# Designing an antibody against an HMA domain

A binder at this site has to cover small nonpolar side chains while accommodating the polar and positively charged ones beside them. The target is an HMA domain-containing protein from the Microgenomates group, and the binder is an antibody Fv. All structures and binding effects here are computed, and none has been tested experimentally.

Target sequence: MTTIIKLSNLTCPACQKVTQNRIGKISGVTEVKVDLVSGKAEINAGRVINNEEVTAALQGTPYQIV

Starting design: VH: QVQLQESGPGLVEPSGTLSLTCAVSGGSINSDYWWTWVRQTPGTGLEWIGEIDVNGTTDYNPSLKSRVTISVDKSKNQFSLKLSSVIAADTAAYYCARQVGDTLPLDYWGQGTLVTVSS VL: DIQMTQSPSSLSASVGDRVSITCRASQNIYNLLNWYQQKPGKAPKLLINAASTLQSGVPSRVSGSGSGTDFTLTISSLQSEDFATYYCQQYYSDPFTFGQGTKVEIK

Predicted complex (target, then binder):
Amino acid sequence: MTTIIKLSNLTCPACQKVTQNRIGKISGVTEVKVDLVSGKAEINAGRVINNEEVTAALQGTPYQIV
Amino acid sequence: QVQLQESGPGLVEPSGTLSLTCAVSGGSINSDYWWTWVRQTPGTGLEWIGEIDVNGTTDYNPSLKSRVTISVDKSKNQFSLKLSSVIAADTAAYYCARQVGDTLPLDYWGQGTLVTVSS
Amino acid sequence: DIQMTQSPSSLSASVGDRVSITCRASQNIYNLLNWYQQKPGKAPKLLINAASTLQSGVPSRVSGSGSGTDFTLTISSLQSEDFATYYCQQYYSDPFTFGQGTKVEIK
Repeated sequence: MTTIIKLSNLTCPACQKVTQNRIGKISGVTEVKVDLVSGKAEINAGRVINNEEVTAALQGTPYQIV
Repeated sequence: QVQLQESGPGLVEPSGTLSLTCAVSGGSINSDYWWTWVRQTPGTGLEWIGEIDVNGTTDYNPSLKSRVTISVDKSKNQFSLKLSSVIAADTAAYYCARQVGDTLPLDYWGQGTLVTVSS
Repeated sequence: DIQMTQSPSSLSASVGDRVSITCRASQNIYNLLNWYQQKPGKAPKLLINAASTLQSGVPSRVSGSGSGTDFTLTISSLQSEDFATYYCQQYYSDPFTFGQGTKVEIK
């Protein structure tokens, strides 16, 4: 299953590393690809990953679903 | 308690290659962390050299990128730094450190090792 | 590269003093700033992540504030173990640059 979302404030490679690592810790996620140019996050998992789970994983960062 | 320890030659000839290894104990090299090299010269402060994740993905300081290689060996629980074509300005204390992958601070550091580029 | 400029470069203070160290980023870094303490002959020690979040084991007299470009590390009542050099580091964009350091010396 692939979930595609768009994230704000992805201005740097550090943003990419943080968002990939945090989203990657969501239960069932197998791979996360974040593209700095488009702001898209491709989330591969054994299930659909909902926006609420992603928002919780990114709590305390400037990166938000748009 | 995680501990990091640098090792390698303390003296390198000009144009040679600086080669250091960081041994990690009390924890493992895994996907929760990035593994970082930082150097400090007397009077110039701290400079981030680069880092590597458990899968071998690297990120290097652009000012050093043409001369830097960072590698990881999961089976030995170690990561390494090579800096080629060294000059006097590369004389520094070299630290390895652990970066927390979701918040990005350097939470554990090695003791540091002085590397001198001889003339 | 994002330049991090600390002020002052050094200060002299007595036990019990309130001291503040500033760090200015050359562009907006949001709250993506760490503070480290380094004593002579030792590696840096992480004090603060994300401008204001104290690391475990850091005494409550140490605090961080600021966002955007201007950040402050404050020690509300200086103790003998606080005499050290302090560095800020941005982690908004690689290379993750450090300030030049602020040396806090005993008066």

Numbering is sequential along each chain, and residues marked heavy or light belong to the antibody. At the start, heavy Asp32 and Asp102 form salt bridges with target Lys25, heavy Glu51 pairs with target Lys17, and heavy Leu104 covers target Ala14 and Val18. The light chain meets target Asn9, Thr11, Pro13, Ala14 and Pro62. Each trial is compared with the reference, the best design so far.

## Trial 1: heavy Lys99, light Phe30 and Phe92

Lysine in place of heavy Gln99, with phenylalanine in place of light Tyr30 and Tyr92, is expected to hurt binding. Gln99 has no stable contact, Tyr30 hydrogen-bonds to target Asn9 and rests on Pro62, and Tyr92 lies against target Thr11. The variant cannot be placed reliably, so contacts offer no explanation.

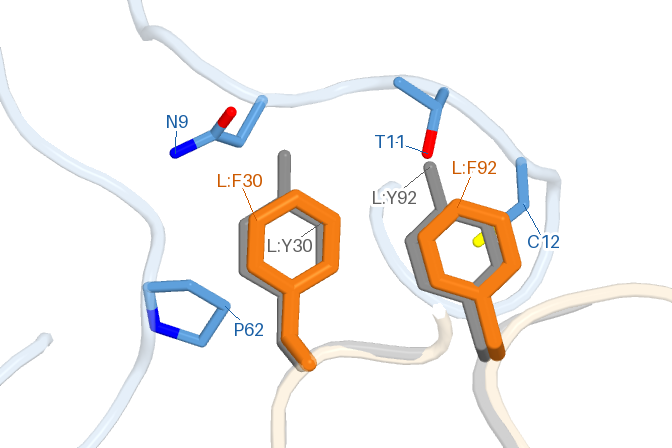
Light Phe30 and Phe92, overlaid on the earlier pose near target Asn9, Thr11, Cys12 and Pro62, with old side chains gray, new ones orange and target residues blue. The close-ups each come from a single predicted structure, whose polar contacts are dashed; some don't hold up in repeat predictions, and the text doesn't count them.

## Trial 2: light Phe30, Phe92 and Ser94

With phenylalanine in place of light Tyr30 and Tyr92, and serine in place of light Asp94, the design is predicted to bind much more tightly. Phe30 gives up the hydrogen bond but lies against target Asn9 and Pro62. Phe92 contacts target Asn9 and Thr11 and makes a backbone hydrogen bond to Thr11. Ser94 grazes target Cys12, whereas the aspartate pressed on Pro13, and light Phe96 leaves target Ala14.

Both phenylalanines also appear in trial 1, so they do not guarantee a gain. Removing a charge from beside a nonpolar proline may contribute. All three swaps enter the reference.

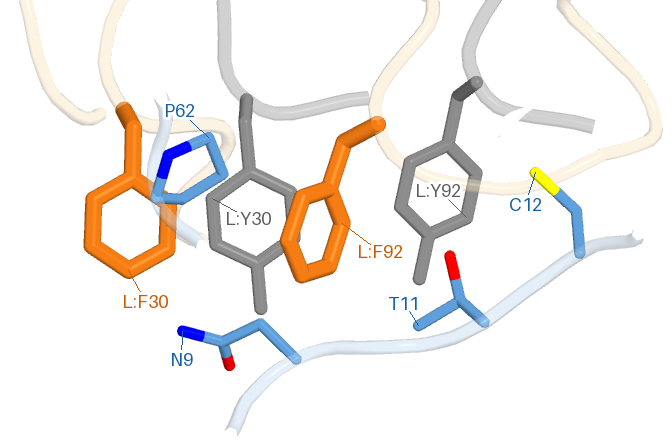
Light Phe30 and Phe92 with target Asn9, Thr11, Cys12 and Pro62.

## Trial 3: heavy Leu51, Asn53 and Gln58

Leucine in place of heavy Glu51, asparagine in place of heavy Asp53 and glutamine in place of heavy Thr58 rank far lower. In the current reference, Asp53 forms a salt bridge with target Lys17, while Glu51 and Thr58 only brush target Ala14 and Pro13. The variant's pose is uncertain, but losing the charge pair is a plausible cost.

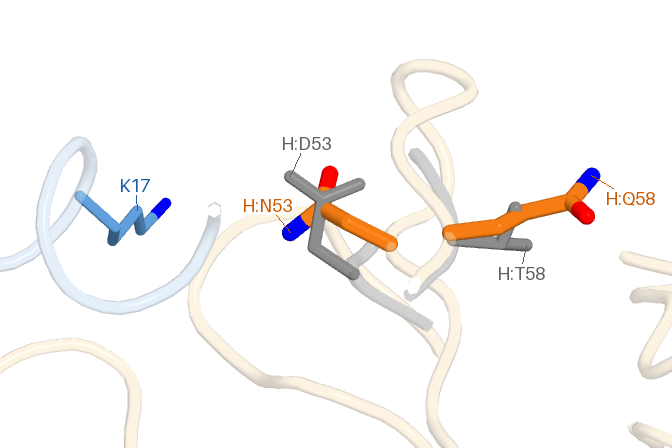
Heavy Asn53 and Gln58 with target Lys17.

## Trial 4: heavy Val101 and Ile104

Valine in place of heavy Gly101 and isoleucine in place of heavy Leu104 are computed to be strongly unfavorable. Gly101 skims target Val18, whereas valine presses against Lys17 and Asn21. Ile104 keeps leucine's contacts with target Ala14 and Val18. Heavy Asp102 gains a hydrogen bond to target Asn21, and light Phe96 regains target Ala14 as heavy Trp34 loses it. The added contacts do not explain the drop, though two β-branched residues may strain CDR-H3.

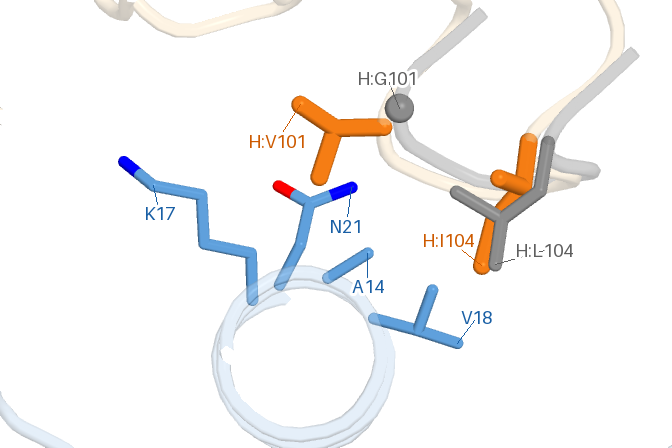
Heavy Val101 and Ile104 with target Ala14, Lys17, Val18 and Asn21.

## Trial 5: heavy Ala101, light Asn30 and Gly93

Alanine in place of heavy Gly101, asparagine in place of light Phe30 and glycine in place of light Ser93 are expected to reduce affinity. The pose changes, and Ala101 meets target Asn21. Asn30 only grazes target Thr11, abandoning the ring's contacts with Asn9 and Pro62. Gly93 exchanges serine's packing against target Thr11 for a faint touch on Pro13. Weaker light-chain packing may be responsible.

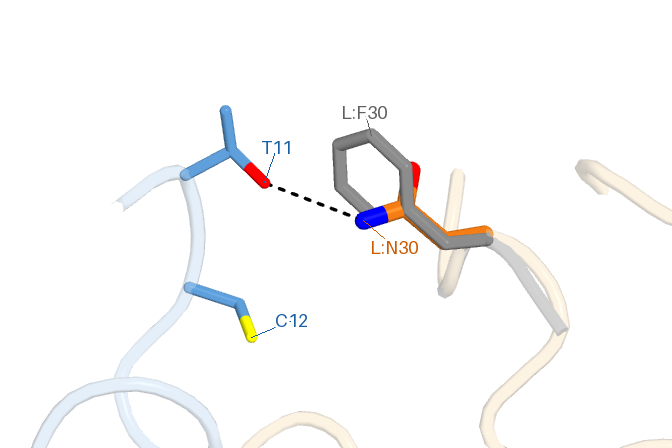
Light Asn30 with target Thr11 and Cys12, the old binder overlaid on the new pose.

## Trial 6: heavy Tyr59 and light Leu94

Tyrosine in place of heavy Asp59 and leucine in place of light Ser94 are expected to hurt substantially. Asp59 sits against target Pro13, and Ser94 just reaches target Cys12. No dependable pose emerges, though the larger side chains may crowd this spot.

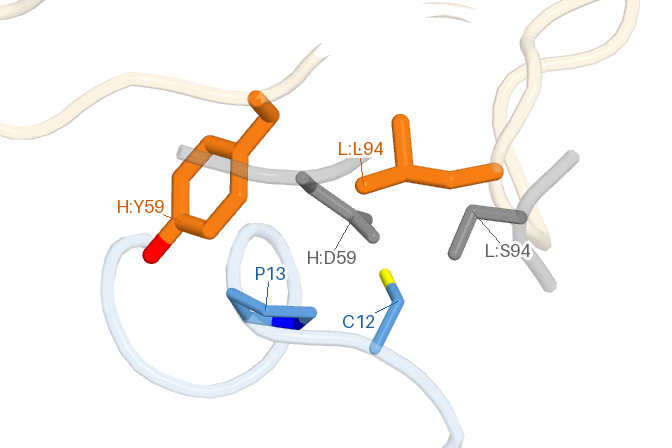
Heavy Tyr59 and light Leu94 with target Cys12 and Pro13.

## Trial 7: heavy Pro59 and Glu101

A design with proline in place of heavy Asp59 and glutamate in place of heavy Gly101 ranks far lower. Its position on the target is unresolved. Proline constrains the backbone beside target Pro13, and glutamate brings bulk and charge near target Val18, so either could interfere.

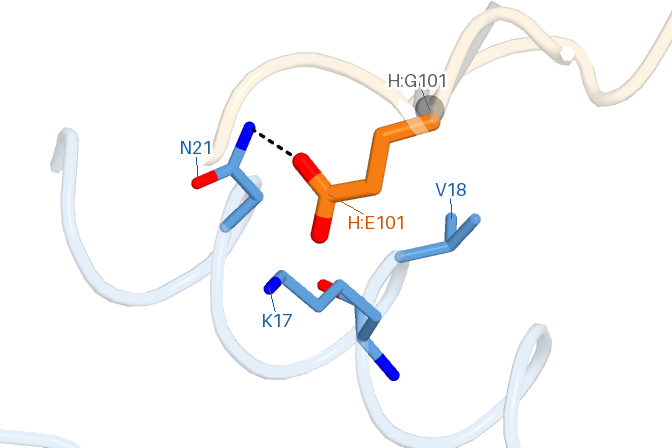
Heavy Glu101 with target Lys17, Val18 and Asn21.

## Trial 8: heavy Tyr34 and Gly59

Tyrosine in place of heavy Trp34 and glycine in place of heavy Asp59 are predicted to weaken binding greatly. Trp34 spans target Pro13, Ala14 and Lys17, which a smaller ring may cover less well. Glycine also removes a side chain that meets target Pro13. Without a reliable pose, both explanations are tentative.

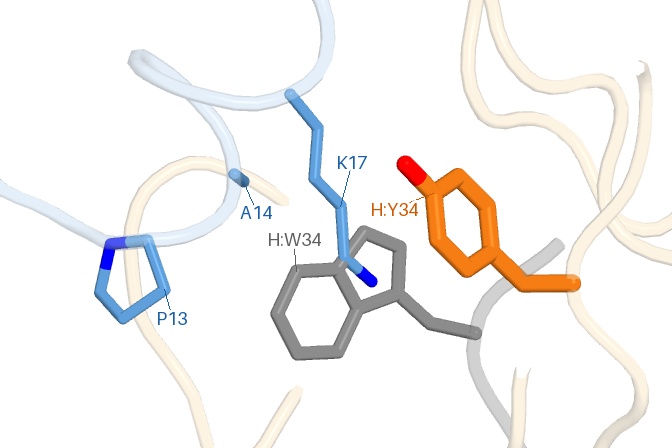
Heavy Tyr34 with target Pro13, Ala14 and Lys17.

## Trial 9: heavy Tyr34 and Val104, light Leu31

Tyrosine in place of heavy Trp34, valine in place of heavy Leu104 and leucine in place of light Asn31 are computed to be very unfavorable. Asn31 only brushes target Gly60, but the heavy swaps shrink two residues that cover target Ala14. Poorer coverage is a reasonable guess, although the variant has no trustworthy placement.

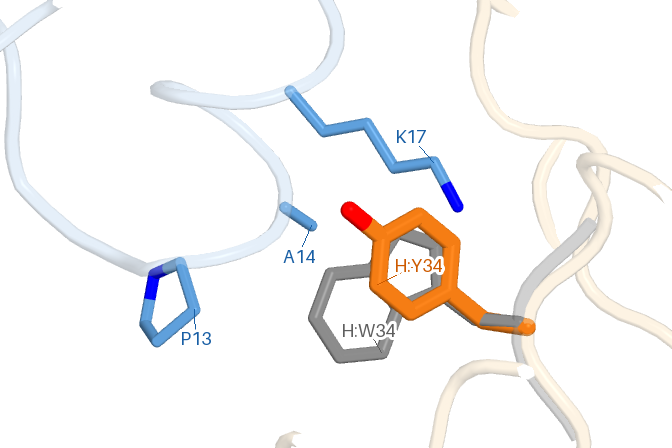
Heavy Tyr34, overlaid on the earlier pose, with target Pro13, Ala14 and Lys17.

## Trial 10: heavy Tyr103, light Arg93 and Pro96

With tyrosine in place of heavy Thr103, arginine in place of light Ser93 and proline in place of light Phe96, the design is predicted to bind far more weakly. Thr103 skims target Arg22, while Ser93 and Phe96 rest against target Thr11 and Cys12. The new contacts are unknown, but a long charged side chain and a lost aromatic ring could both disturb CDR-L3 packing.

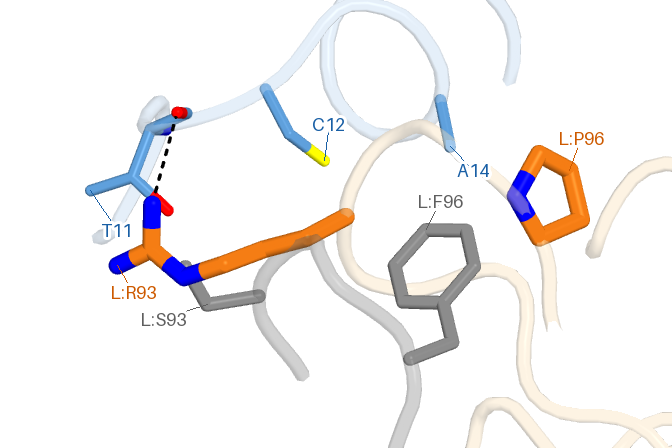
Light Arg93 and Pro96 with target Thr11, Cys12 and Ala14.

## Trial 11: heavy Asp31 and Lys99

Aspartate in place of heavy Ser31 and lysine in place of heavy Gln99 are expected to enhance affinity. Serine's backbone hydrogen bond to target Lys17 disappears, and Asp31 makes no stable contact. Lys99 grazes target Ala14, as glutamine does, while heavy Thr57 gains contact with target Pro13. These changes do not clearly explain the gain, though added negative charge may suit the basic helix. Both swaps join the reference, so Lys99, also present in trial 1, is acceptable in this setting.

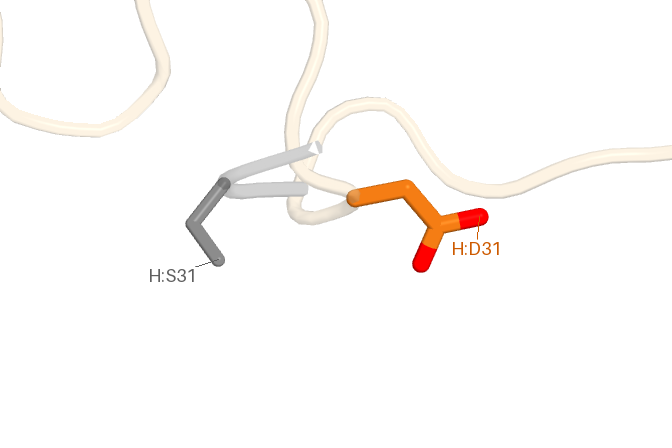
Heavy Asp31, with the old binder overlaid on the new pose and no target residue close enough to draw.

## Trial 12: light Leu31, Ala32 and Thr93

Leucine in place of light Asn31, alanine in place of light Leu32 and threonine in place of light Ser93 rank much lower. Thr93 keeps serine's contact with target Thr11 and adds a hydrogen bond. However, Leu31 loses the faint touch on target Gly60, and Ala32 no longer reaches target Pro62. Uncovering the proline may cost more than the hydrogen bond returns.

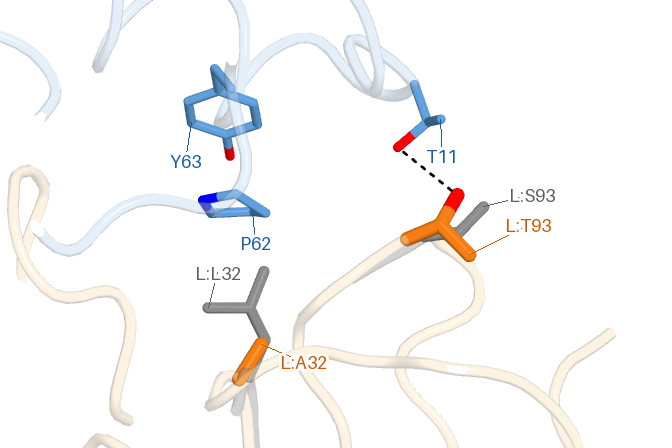
Light Ala32 and Thr93 with target Thr11, Pro62 and Tyr63.

## Trial 13: heavy Asn32, light Leu30 and Glu94

Asparagine in place of heavy Asp32, leucine in place of light Phe30 and glutamate in place of light Ser94 are expected to reduce affinity sharply. Asp32 pairs with target Lys17 and hydrogen-bonds to Asn21, and a neutral amide cannot keep the salt bridge. The light swaps remove the ring over target Asn9 and Pro62 and put a charge near Cys12. The pose is too uncertain to apportion the loss.

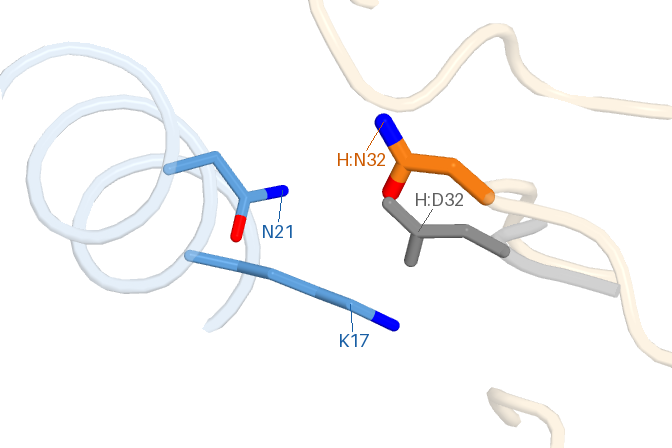
Heavy Asn32 with target Lys17 and Asn21.

## Trial 14: heavy Met104 and light Ile32

Methionine in place of heavy Leu104 and isoleucine in place of light Leu32 are expected to hurt considerably. Met104 still covers target Ala14 and Val18, and Ile32 still meets target Pro62. Yet light Phe30 loses its packing against target Asn9, as does light Phe92 against Thr11. This suggests that side-chain shape matters here as well as hydrophobicity.

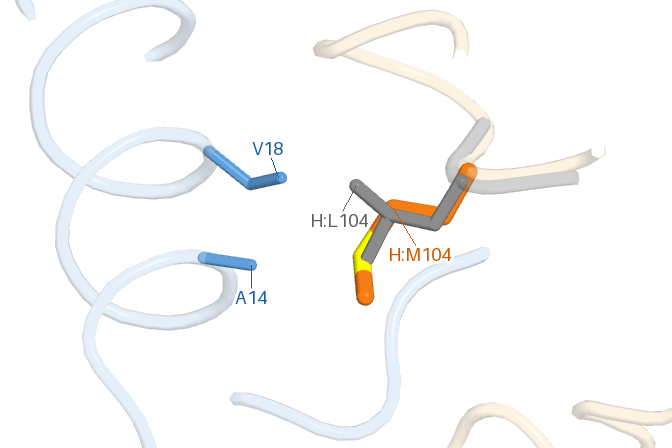
Heavy Met104 with target Ala14 and Val18.

## Trial 15: heavy Met57 and light Ser92

Methionine in place of heavy Thr57 and serine in place of light Phe92 are computed to be highly unfavorable. Methionine is longer than the threonine against target Pro13, and serine probably cannot replace the ring's coverage of target Asn9 and Thr11. No reliable pose is available to check either idea.

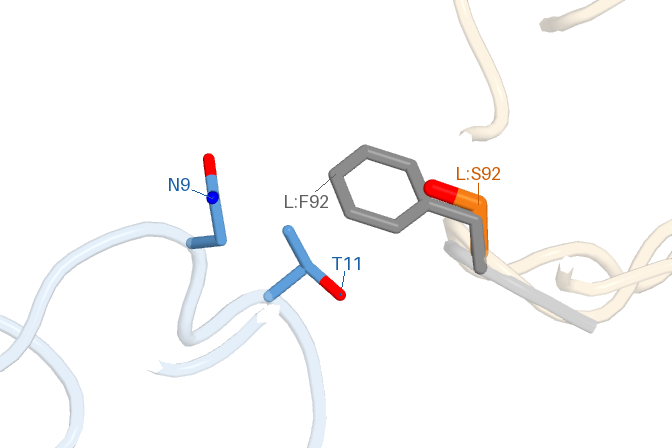
Light Ser92, overlaid on the earlier pose, with target Asn9 and Thr11.

## Trial 16: heavy Asp55 and Ala101

With aspartate in place of heavy Asn55 and alanine in place of heavy Gly101, the design is predicted to bind more tightly. Neither residue at 55 makes a stable contact, and Ala101 lightly touches target Lys17 as well as Val18. Contacts explain little, though alanine may steady the loop and aspartate may add long-range attraction. The result also suggests that trial 5 suffers from its light-chain swaps. Both new residues enter the reference.

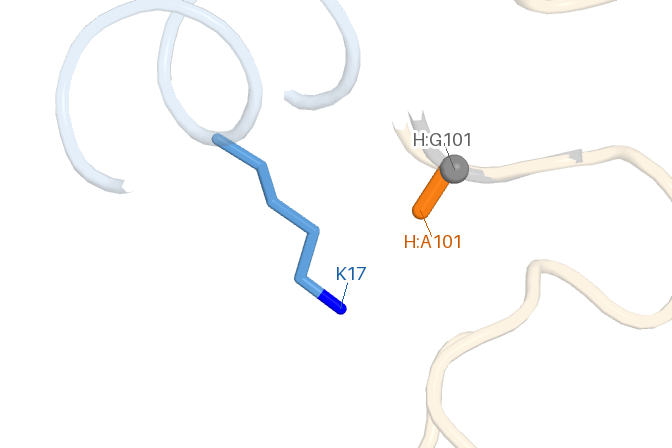
Heavy Ala101 with target Lys17.

## Trial 17: heavy Ala58 and Val104, light Asp31

Alanine in place of heavy Thr58, valine in place of heavy Leu104 and aspartate in place of light Asn31 rank far lower. Thr58 and Asn31 only skim target Pro13 and Gly60, so a poorer fit of valine over target Ala14 and Val18 is the likelier cause. The variant's placement remains doubtful.

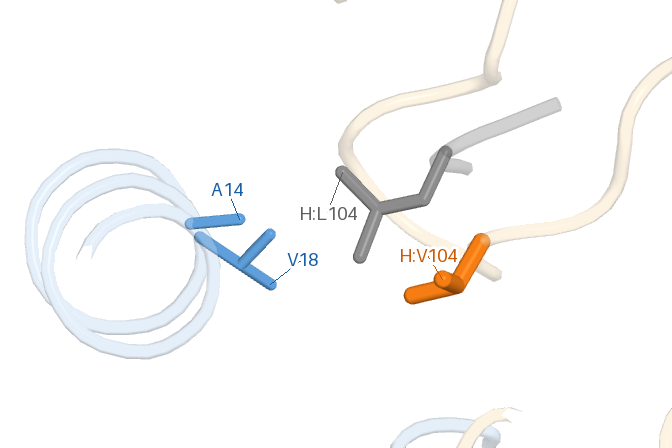
Heavy Val104 with target Ala14 and Val18.

## The final design

The best design comes from trial 16 and ranks far higher than the start, with a confidently predicted interface. It carries light Phe30, Phe92 and Ser94 and heavy Asp31, Asp55, Lys99 and Ala101.

Final design: VH: QVQLQESGPGLVEPSGTLSLTCAVSGGSINDDYWWTWVRQTPGTGLEWIGEIDVDGTTDYNPSLKSRVTISVDKSKNQFSLKLSSVIAADTAAYYCARKVADTLPLDYWGQGTLVTVSS VL: DIQMTQSPSSLSASVGDRVSITCRASQNIFNLLNWYQQKPGKAPKLLINAASTLQSGVPSRVSGSGSGTDFTLTISSLQSEDFATYYCQQYFSSPFTFGQGTKVEIK

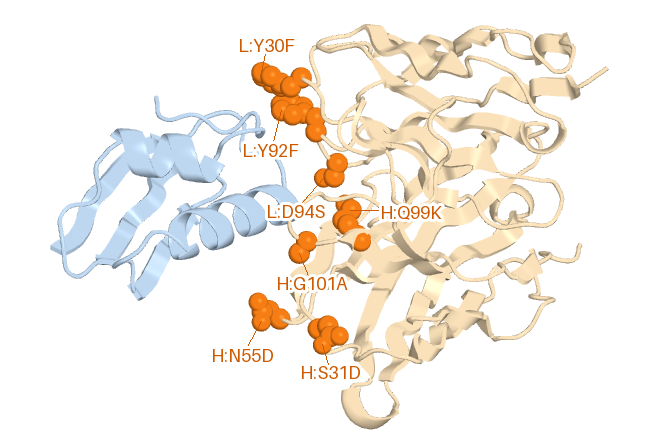
The final complex, with the target pale blue, the binder pale orange and side chains that differ from the start as orange spheres.

## What this target wants

The predictions favor acidic partners for the target's basic helix: heavy Asp32 and Asp53 for Lys17, and heavy Asp102 for Arg22. The nonpolar patch of Pro13, Ala14 and Val18 is best served by heavy Trp34 and Leu104, with heavy Thr57 and Asp59 flanking the proline. On the target's loops, the preferred partners are light Phe30 and Leu32 at Pro62, light Phe92 and Ser93 at Thr11, and light Phe96 at Cys12. Small residues appear to suit heavy 101 and light 94.

The predictions argue against neutralizing the aspartates at target Lys17, shrinking the interface aromatics, or replacing heavy Asp59, heavy Leu104 or light Leu32, even with similar hydrophobic residues for the leucines. Because every trial combines swaps, these single-position preferences remain inferences.